# A nanobody against a Bacillus group-specific protein

The surface that this nanobody covered on its target, a group-specific protein from Bacillus, was made of helices and neighbouring loops. It offered leucine, methionine and aromatic side chains, with charged groups among them. All structures and binding outcomes here were computed, not measured.

Target sequence: MNNNILDIKIDEQKIEELFLEELRKRLDHIEHRKMFWDMKELCRQTCMSGNSIRENWFYDERFPKFKIDGKWYFSALEVEKFLLM

Starting nanobody: QVQLQESGGGLVQAGGSLRLSCAASAATISNYLMGWYRQAPGKERAAAAAALPNGYTTAADSVKGRFTISRDNAKNTVYLQMNSLKPEDTAVYYCAASYGGKPPYQYWGQGTQVTVSS

Modelled complex:
């Protein structure tokens, strides 16, 4: 019977990367997932095409949008407020 | 130009329900953002609910869970189902339509009175 002990080496950069990924997963699991949409999810939730959103909403100064790492996001609650103005 | 006419208002006891209707004519509403607004005595007109053409709906926080907007494009009609009514819901209710898929709304009905007694 062979007893092998696996040597697992985790460098500090990998540990940081795993921690950041786990933090991202926790933020996605919390209420923020329900409250923040990327463009694909905005289209899905509102049943609007990307073209319709660009033509009618995206460039309206009142339309809530913000950018993180080059990607646009939309608060579900603020989109509701926009439509209820 | 779309024309809107509300109906279904009246007197109801607190805790009761009403269903408002908004019949549209002179144009189809299938591409309009539809909304219900209300104005209580001495207050500004405020949104109660809105429906995008393709099924997305929302309601103001003050009525969320109690009021539901719906539309029947085949009948060219929009509804507001109002449940668990409170005296604070007493207002004139207006149906509105926006062609641009967003406020401001260009077309308004004349309003229907809803009165909720305690």
């Amino acid at each position: 019977m062979n007893n092998n002990i696996l040597d697992i080496k985790i460098d500090e950069q990998k540990i940081e990367e795993l921690f950041l990924e786990e933090l991202r997963k926790r933020l996605d699991h919390i209420e923020h997932r329900k409250m923040f949409w990327d463009m694909k999810e905005l289209c899905r939730q509102t049943c609007m095409s990307g073209n319709s959103i660009r033509e009618n909403w995206f460039y309206d100064e009142r339309f809530p949008k913000f950018k993180i790492d080059g990607k646009w996001y939309f608060s579900a609650l603020e989109v509701e407020k926009f439509l209820l103005m | 130009q779309v024309q809107l006419q509300e109906s279904g208002g009246g007197l109801v006891q607190a805790g009761g329900s009403l269903r408002l209707s908004c019949a549209a004519s002179a144009a189809t509403i299938s591409n309009y953002l539809m909304g219900w607004y209300r104005q209580a005595p001495g207050k500004e007109r405020a949104a109660a609910a809105a429906a995008l053409p393709n099924g997305y709906t929302t309601a103001a926080d003050s009525v969320k869970g109690r009021f539901t907007i719906s539309r029947d494009n085949a009948k060219n009609t929009v509804y507001l189902q109002m449940n668990s009514l409170k005296p604070e819901d007493t207002a004139v209710y207006y149906c509105a339509a926006s062609y641009g898929g967003k406020p401001p709304y260009q077309y308004w009905g004349q309003g229907t009175q809803v009165t909720v007694s305690s």

Residues are numbered sequentially along each chain, without an antibody numbering scheme. Each design was made from, and compared with, the best one so far, called the reference. The starting nanobody was the first reference.

## The CDR2 and CDR3 loops around target Trp57

L52N+G101M+P103R gave much lower predicted affinity. The model found no reliable complex, so only the old contacts offered clues. In CDR2, Leu52 had rested against target Thr46, Trp57 and Leu83. In CDR3, Gly101 had made a backbone hydrogen bond to target Trp57, while Pro103 had lain against target Leu83 and Met85 and bonded through its backbone to Arg62. Polar or charged replacements for Leu52 and Pro103 probably suited these greasy surfaces poorly.

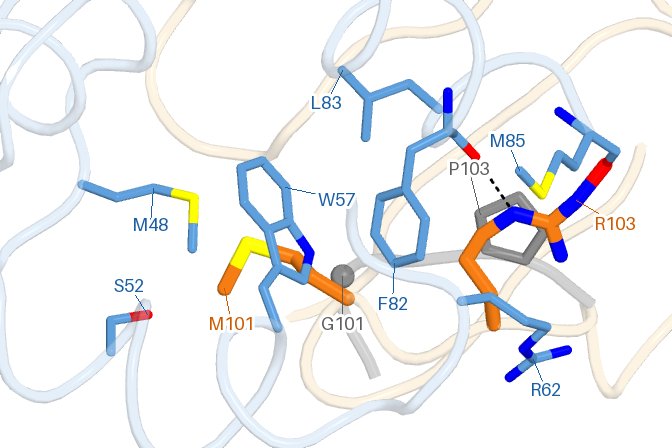
P103R and G101M near target Trp57, Arg62, Leu83 and Met85, with old side chains gray, new ones orange and target residues blue. In every panel, a dashed line is a polar contact in that particular model; only those that persist from model to model count as bonds in the text.

With N54V+K102W, the nanobody was far less likely to bind, by the model. Lys102 had formed a salt bridge with target Asp60 and a hydrogen bond to the backbone of target Asn56. Tryptophan lost both and settled among hydrophobic target residues, including Leu42, Phe63 and Val79. Val54 gave up a hydrogen bond to the target Cys47 backbone. The pose shifted, and the new hydrophobic contacts apparently did not repay the losses.

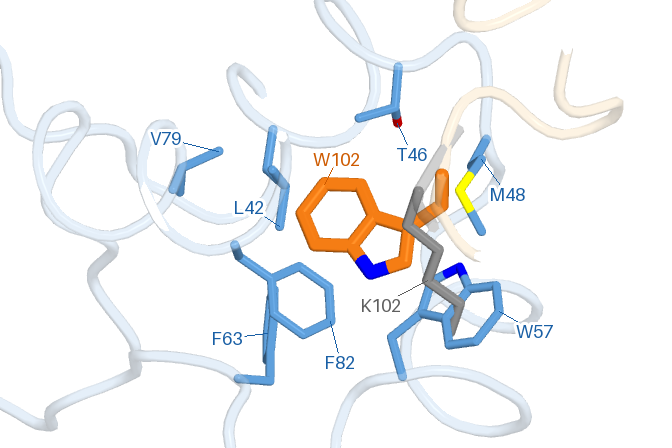
K102W among target Leu42, Trp57, Phe63 and Phe82, with the old binder laid onto the new pose.

A50T+T58S+G101F raised predicted affinity and became the reference. Phe101 kept the backbone bond to target Trp57 and added a ring against target Met48, which Leu52 now also reached. In CDR2, Thr50 met target Leu84, which alanine had only grazed, while Ser58 lost threonine's hydrogen bond to target Glu80. Better hydrophobic packing plausibly outweighed that loss and the loss of the bond from Asn54 to target Cys47.

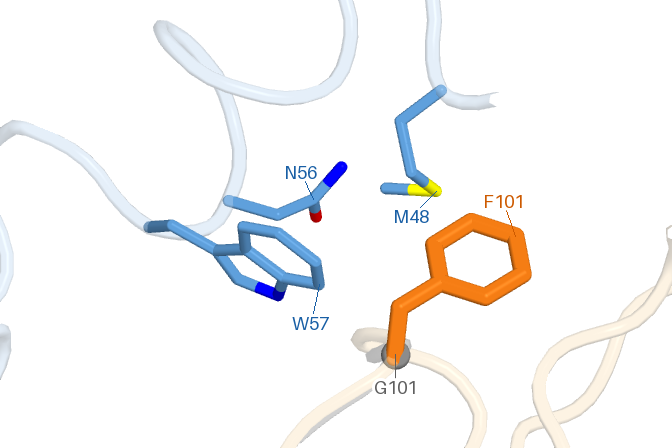
G101F beside target Met48, Asn56 and Trp57.

S58A+G100K made binding more likely, by the model, and was carried forward as the new reference. Ala58 sat against target Glu80 and Leu84 as serine had, and CDR3 Lys100, like glycine, only brushed target Asn56 and Trp57. The contacts did not explain the gain, though shedding a hydroxyl with no partner on the target might have helped.

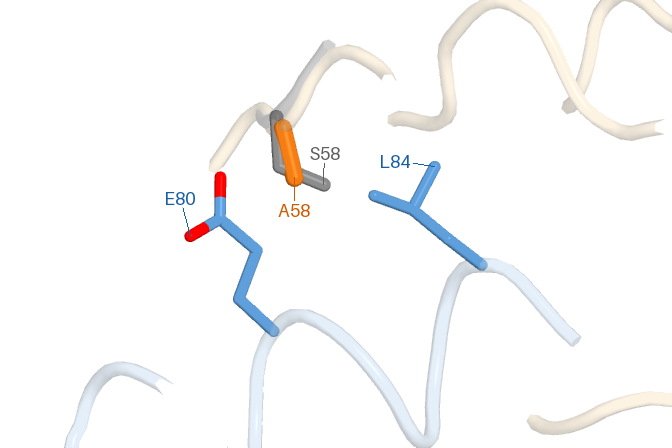
S58A beside target Glu80 and Leu84.

Predicted affinity fell steeply with A59M+K102Y, which yielded no dependable pose. Ala59 had been peripheral to the interface, so the likelier cause lay at position 102, where tyrosine could not replace lysine's positive charge opposite target Asp60.

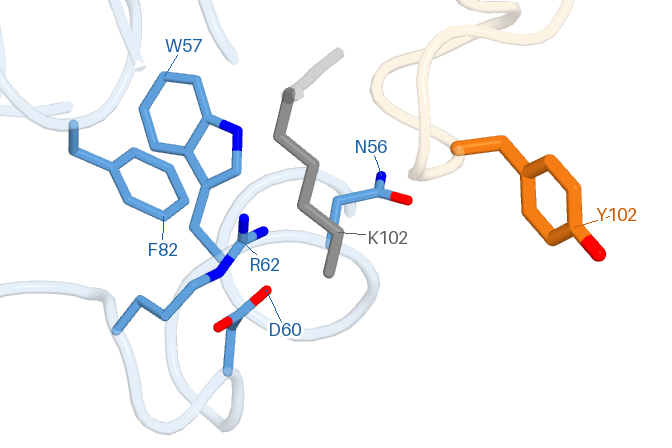
K102Y near target Asn56, Asp60 and Arg62, with the variant laid onto the earlier design's pose.

F101H+P104T also left the nanobody much less likely to bind in the model, which could not place it with confidence. Histidine offered target Met48 a smaller, more polar ring. Pro104 had hardly reached target Arg62, but proline restricts the backbone and may have held CDR3 in shape.

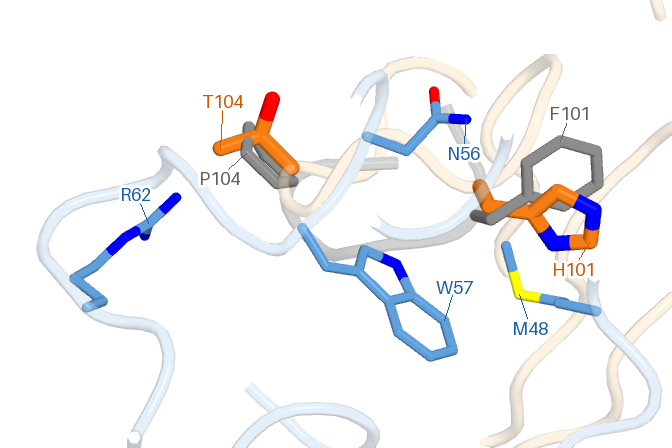
F101H and P104T near target Met48, Trp57 and Arg62.

## CDR2 against target Thr46, Leu83 and Leu84

T50A+A58F+K100G lowered predicted affinity. Ala50 surrendered threonine's packing on target Leu83 and Leu84, while Gly100 remained marginal. The bulky Phe58 reached target Leu83, and binder Tyr56 traded that residue for target Trp37 and Glu80. Binder Tyr37 lost its packing on target Met85 and Leu52 its contact with Met48, suggesting that the interface had rearranged without fitting better.

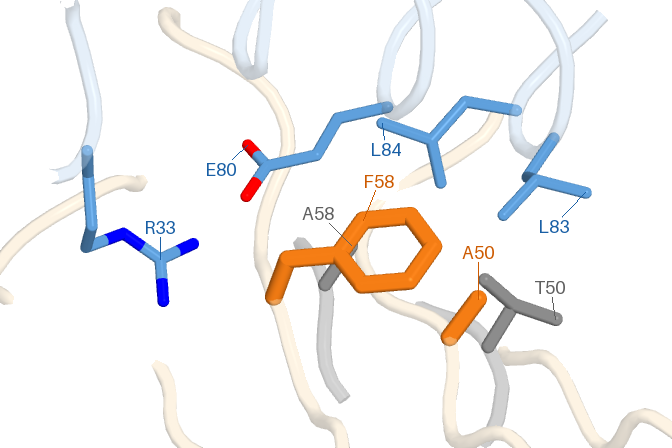
A58F and T50A near target Glu80, Leu83 and Leu84.

The L52I+Y105F design was less likely to bind, by the model. Ile52 touched the same target residues as leucine, and CDR3 Phe105 lost only a faint contact with target Leu83. Elsewhere, new hydrogen bonds formed, but Thr50 stopped packing on target Leu83 and Leu84, as did Tyr37 on target Met85. Isoleucine branches nearer the backbone, which may have disturbed the fit of its neighbours.

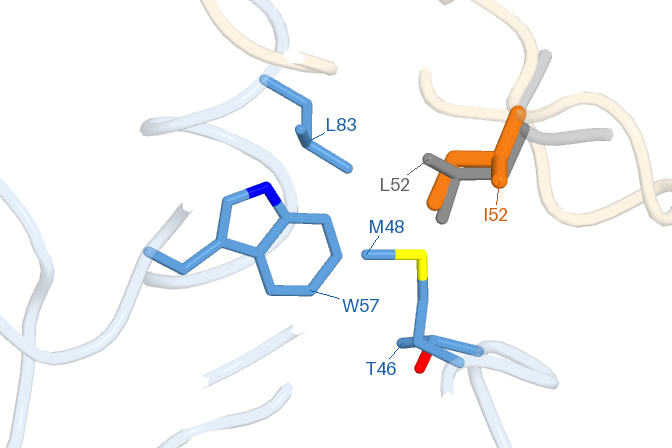
L52I among target Thr46, Met48, Trp57 and Leu83.

For L52P+K100N+P104I, predicted affinity was far lower and no trustworthy complex emerged. Leu52 had spanned target Thr46, Met48, Trp57 and Leu83, a reach that proline lacks. The other two positions had made little contact, although moving a proline out of one loop and another in could have reshaped both.

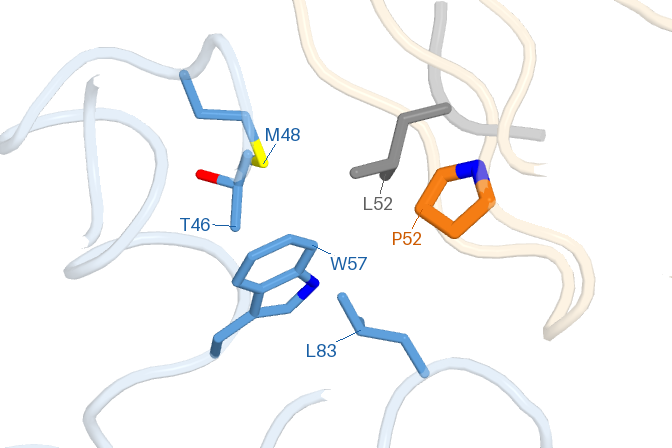
L52P near target Thr46, Met48, Trp57 and Leu83.

L52V+N54A+P104G sharply reduced the modelled likelihood of binding. The shorter Val52 retained target Trp57 and Leu83 but lost Thr46 and Met48. Ala54 still touched target Cys47, and Gly104 stayed at the margin. Packing also disappeared between Thr50 and the two target leucines, and between Lys102 and target Trp57, consistent with a looser hydrophobic centre.

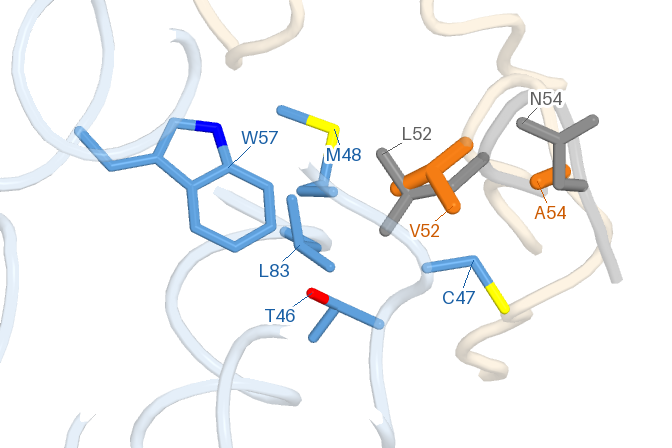
L52V and N54A near target Thr46, Cys47, Met48 and Trp57.

N54S+Y56T+K102Q brought a large drop in predicted affinity, with no reliable pose. In CDR2, Asn54 had touched target Cys47 and Tyr56 had covered target Thr46 and Leu83. Both became smaller, while glutamine removed the charge facing target Asp60. Any of these changes could have contributed.

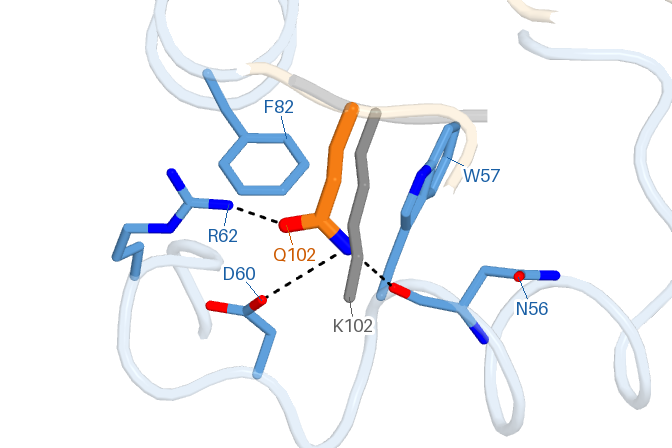
K102Q near target Asn56, Asp60 and Arg62.

With A58T+K100G, predicted affinity was lower. Thr58 added a contact with target Leu83 as Thr50 lost its own, and it did not recover the starting nanobody's hydrogen bond to target Glu80. Gly100 brushed the same residues as lysine. Both mutations restored starting residues, which supported Ala58 and Lys100 as a pair without separating their effects.

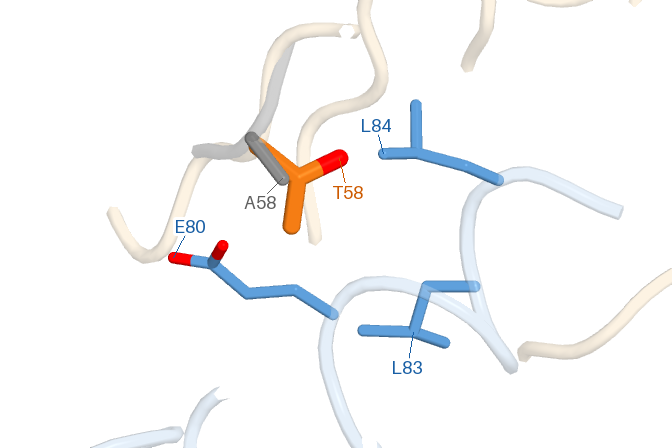
A58T beside target Glu80, Leu83 and Leu84.

T50A+A58T+K100G likewise made binding less likely, by the model. Ala50 only skimmed target Leu83 and Leu84, and Tyr37 lost its packing on target Met85, while contacts at positions 58 and 100 were unchanged. The design differed from the start only by Phe101, so the ring alone did not account for the reference's predicted advantage.

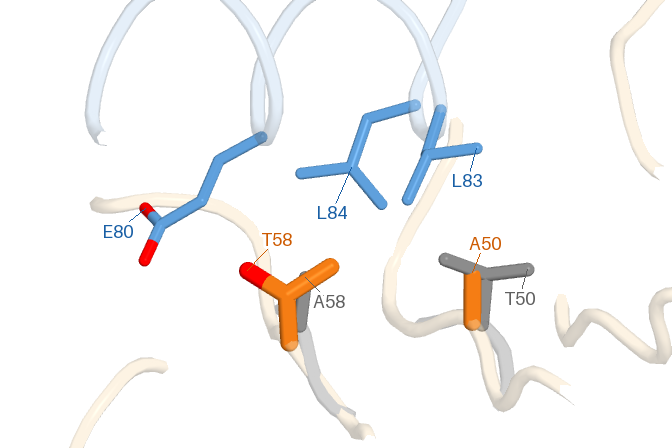
A58T and T50A beside target Glu80, Leu83 and Leu84.

## CDR3 and its partners at target Met48, Asp60 and Arg62

Y56K+K102N was far less likely to bind, by the model, and no pose was convincing. Lysine put a charge where the Tyr56 ring had covered target Thr46 and Leu83. Asn102 was short and neutral, and probably could reproduce neither the salt bridge to target Asp60 nor lysine's packing along Trp57 and Phe82.

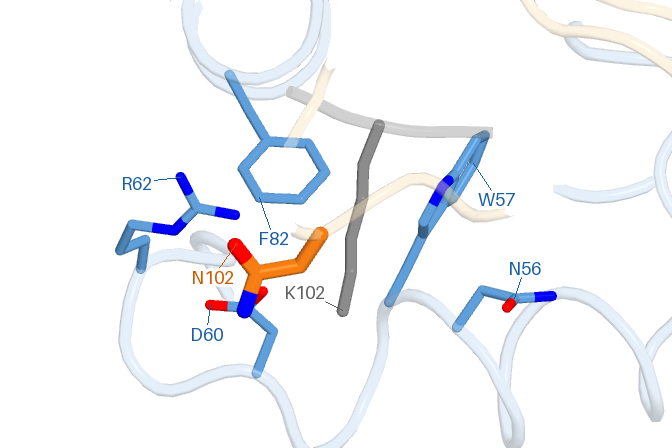
K102N near target Trp57, Asp60 and Phe82, with the variant laid onto the earlier design's pose.

T50S+F101A gave much lower predicted affinity. Ala101 preserved the backbone bond to target Trp57 but lost Met48. Ser50, lacking threonine's methyl group, exchanged packing on target Leu83 and Leu84 for a hydrogen bond to the Leu83 backbone. Hydrogen bonds seemed a poor substitute for hydrophobic contact here.

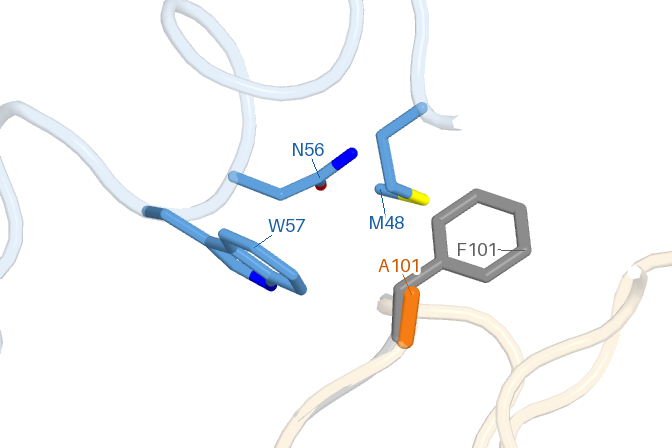
F101A beside target Met48, Asn56 and Trp57.

The modelled chance of binding dropped greatly with L52T+F101Y+K102Q. Tyr101 kept phenylalanine's contacts and added target Asn56, making it the least obvious cause. Thr52 lost nearly all of leucine's packing. Gln102 hydrogen-bonded to target Asn56 and Arg62, but gave up the Asp60 salt bridge and the packing on Trp57. Removing the like charge near target Arg62 was apparently not enough to compensate.

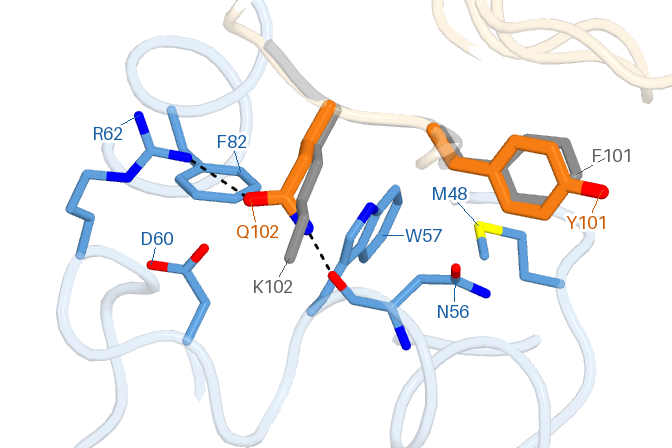
K102Q and F101Y near target Met48, Asn56, Asp60 and Arg62.

K100M+P104I led to far lower predicted affinity. Met100 scarcely met the target, and Ile104 gained packing on target Arg62. The pose shifted, however, pulling Thr50 off target Leu83 and Leu84, and Asn54 off target Cys47. A change in the shape of CDR3 may have cost contacts across the interface in CDR2.

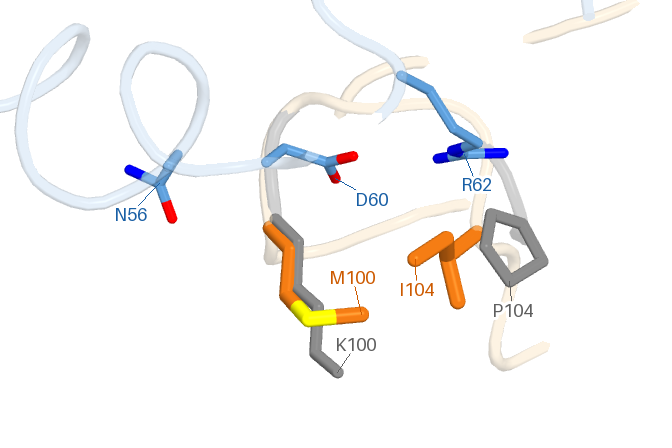
K100M and P104I near target Asn56, Asp60 and Arg62.

## The whole interface

The best design was the reference produced by S58A+G100K, which carried A50T+T58A+G100K+G101F relative to the start. Its predicted affinity was much higher than the starting nanobody's, and its interface was modelled with confidence.

Final nanobody: QVQLQESGGGLVQAGGSLRLSCAASAATISNYLMGWYRQAPGKERAAAATALPNGYTAAADSVKGRFTISRDNAKNTVYLQMNSLKPEDTAVYYCAASYKFKPPYQYWGQGTQVTVSS

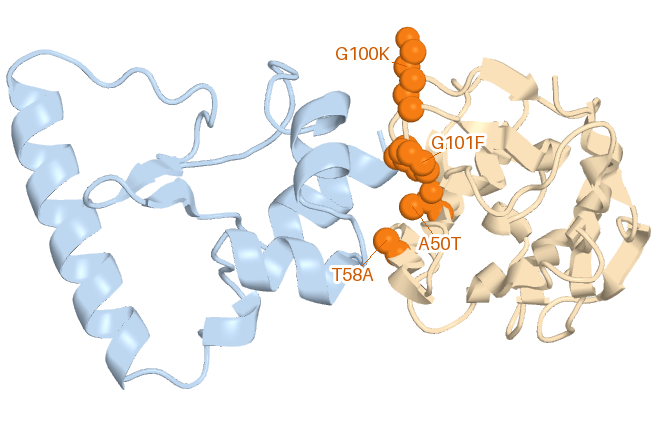
The final complex, with the target pale blue, the binder pale orange and side chains that differ from the start as orange spheres.

Because mutations always came in groups, the preferences at each position remain inferences. The predictions favored broad hydrophobic coverage: binder Leu52 across target Thr46, Met48, Trp57 and Leu83, Phe101 on target Met48, and Tyr56 on target Thr46 and Leu83. Along the target helix bearing Leu83 and Leu84, they favored threonine at binder position 50 and a small alanine at 58, the latter together with Lys100.

In CDR3, the predictions favored a long, positive Lys102 that packed on target Trp57 and Phe82 and paired with Asp60, followed by prolines at 103 and 104. The framework contacts were never mutated: Tyr37 with target Met85, Ala47 with target Leu84, and the salt bridge from Lys64 to target Glu80.

The predictions argued against shortening or rebranching Leu52, neutralising Lys102, removing the rings at 56 and 101, and replacing the CDR3 prolines. They also gave little reason to accept a new hydrogen bond at the cost of hydrophobic packing.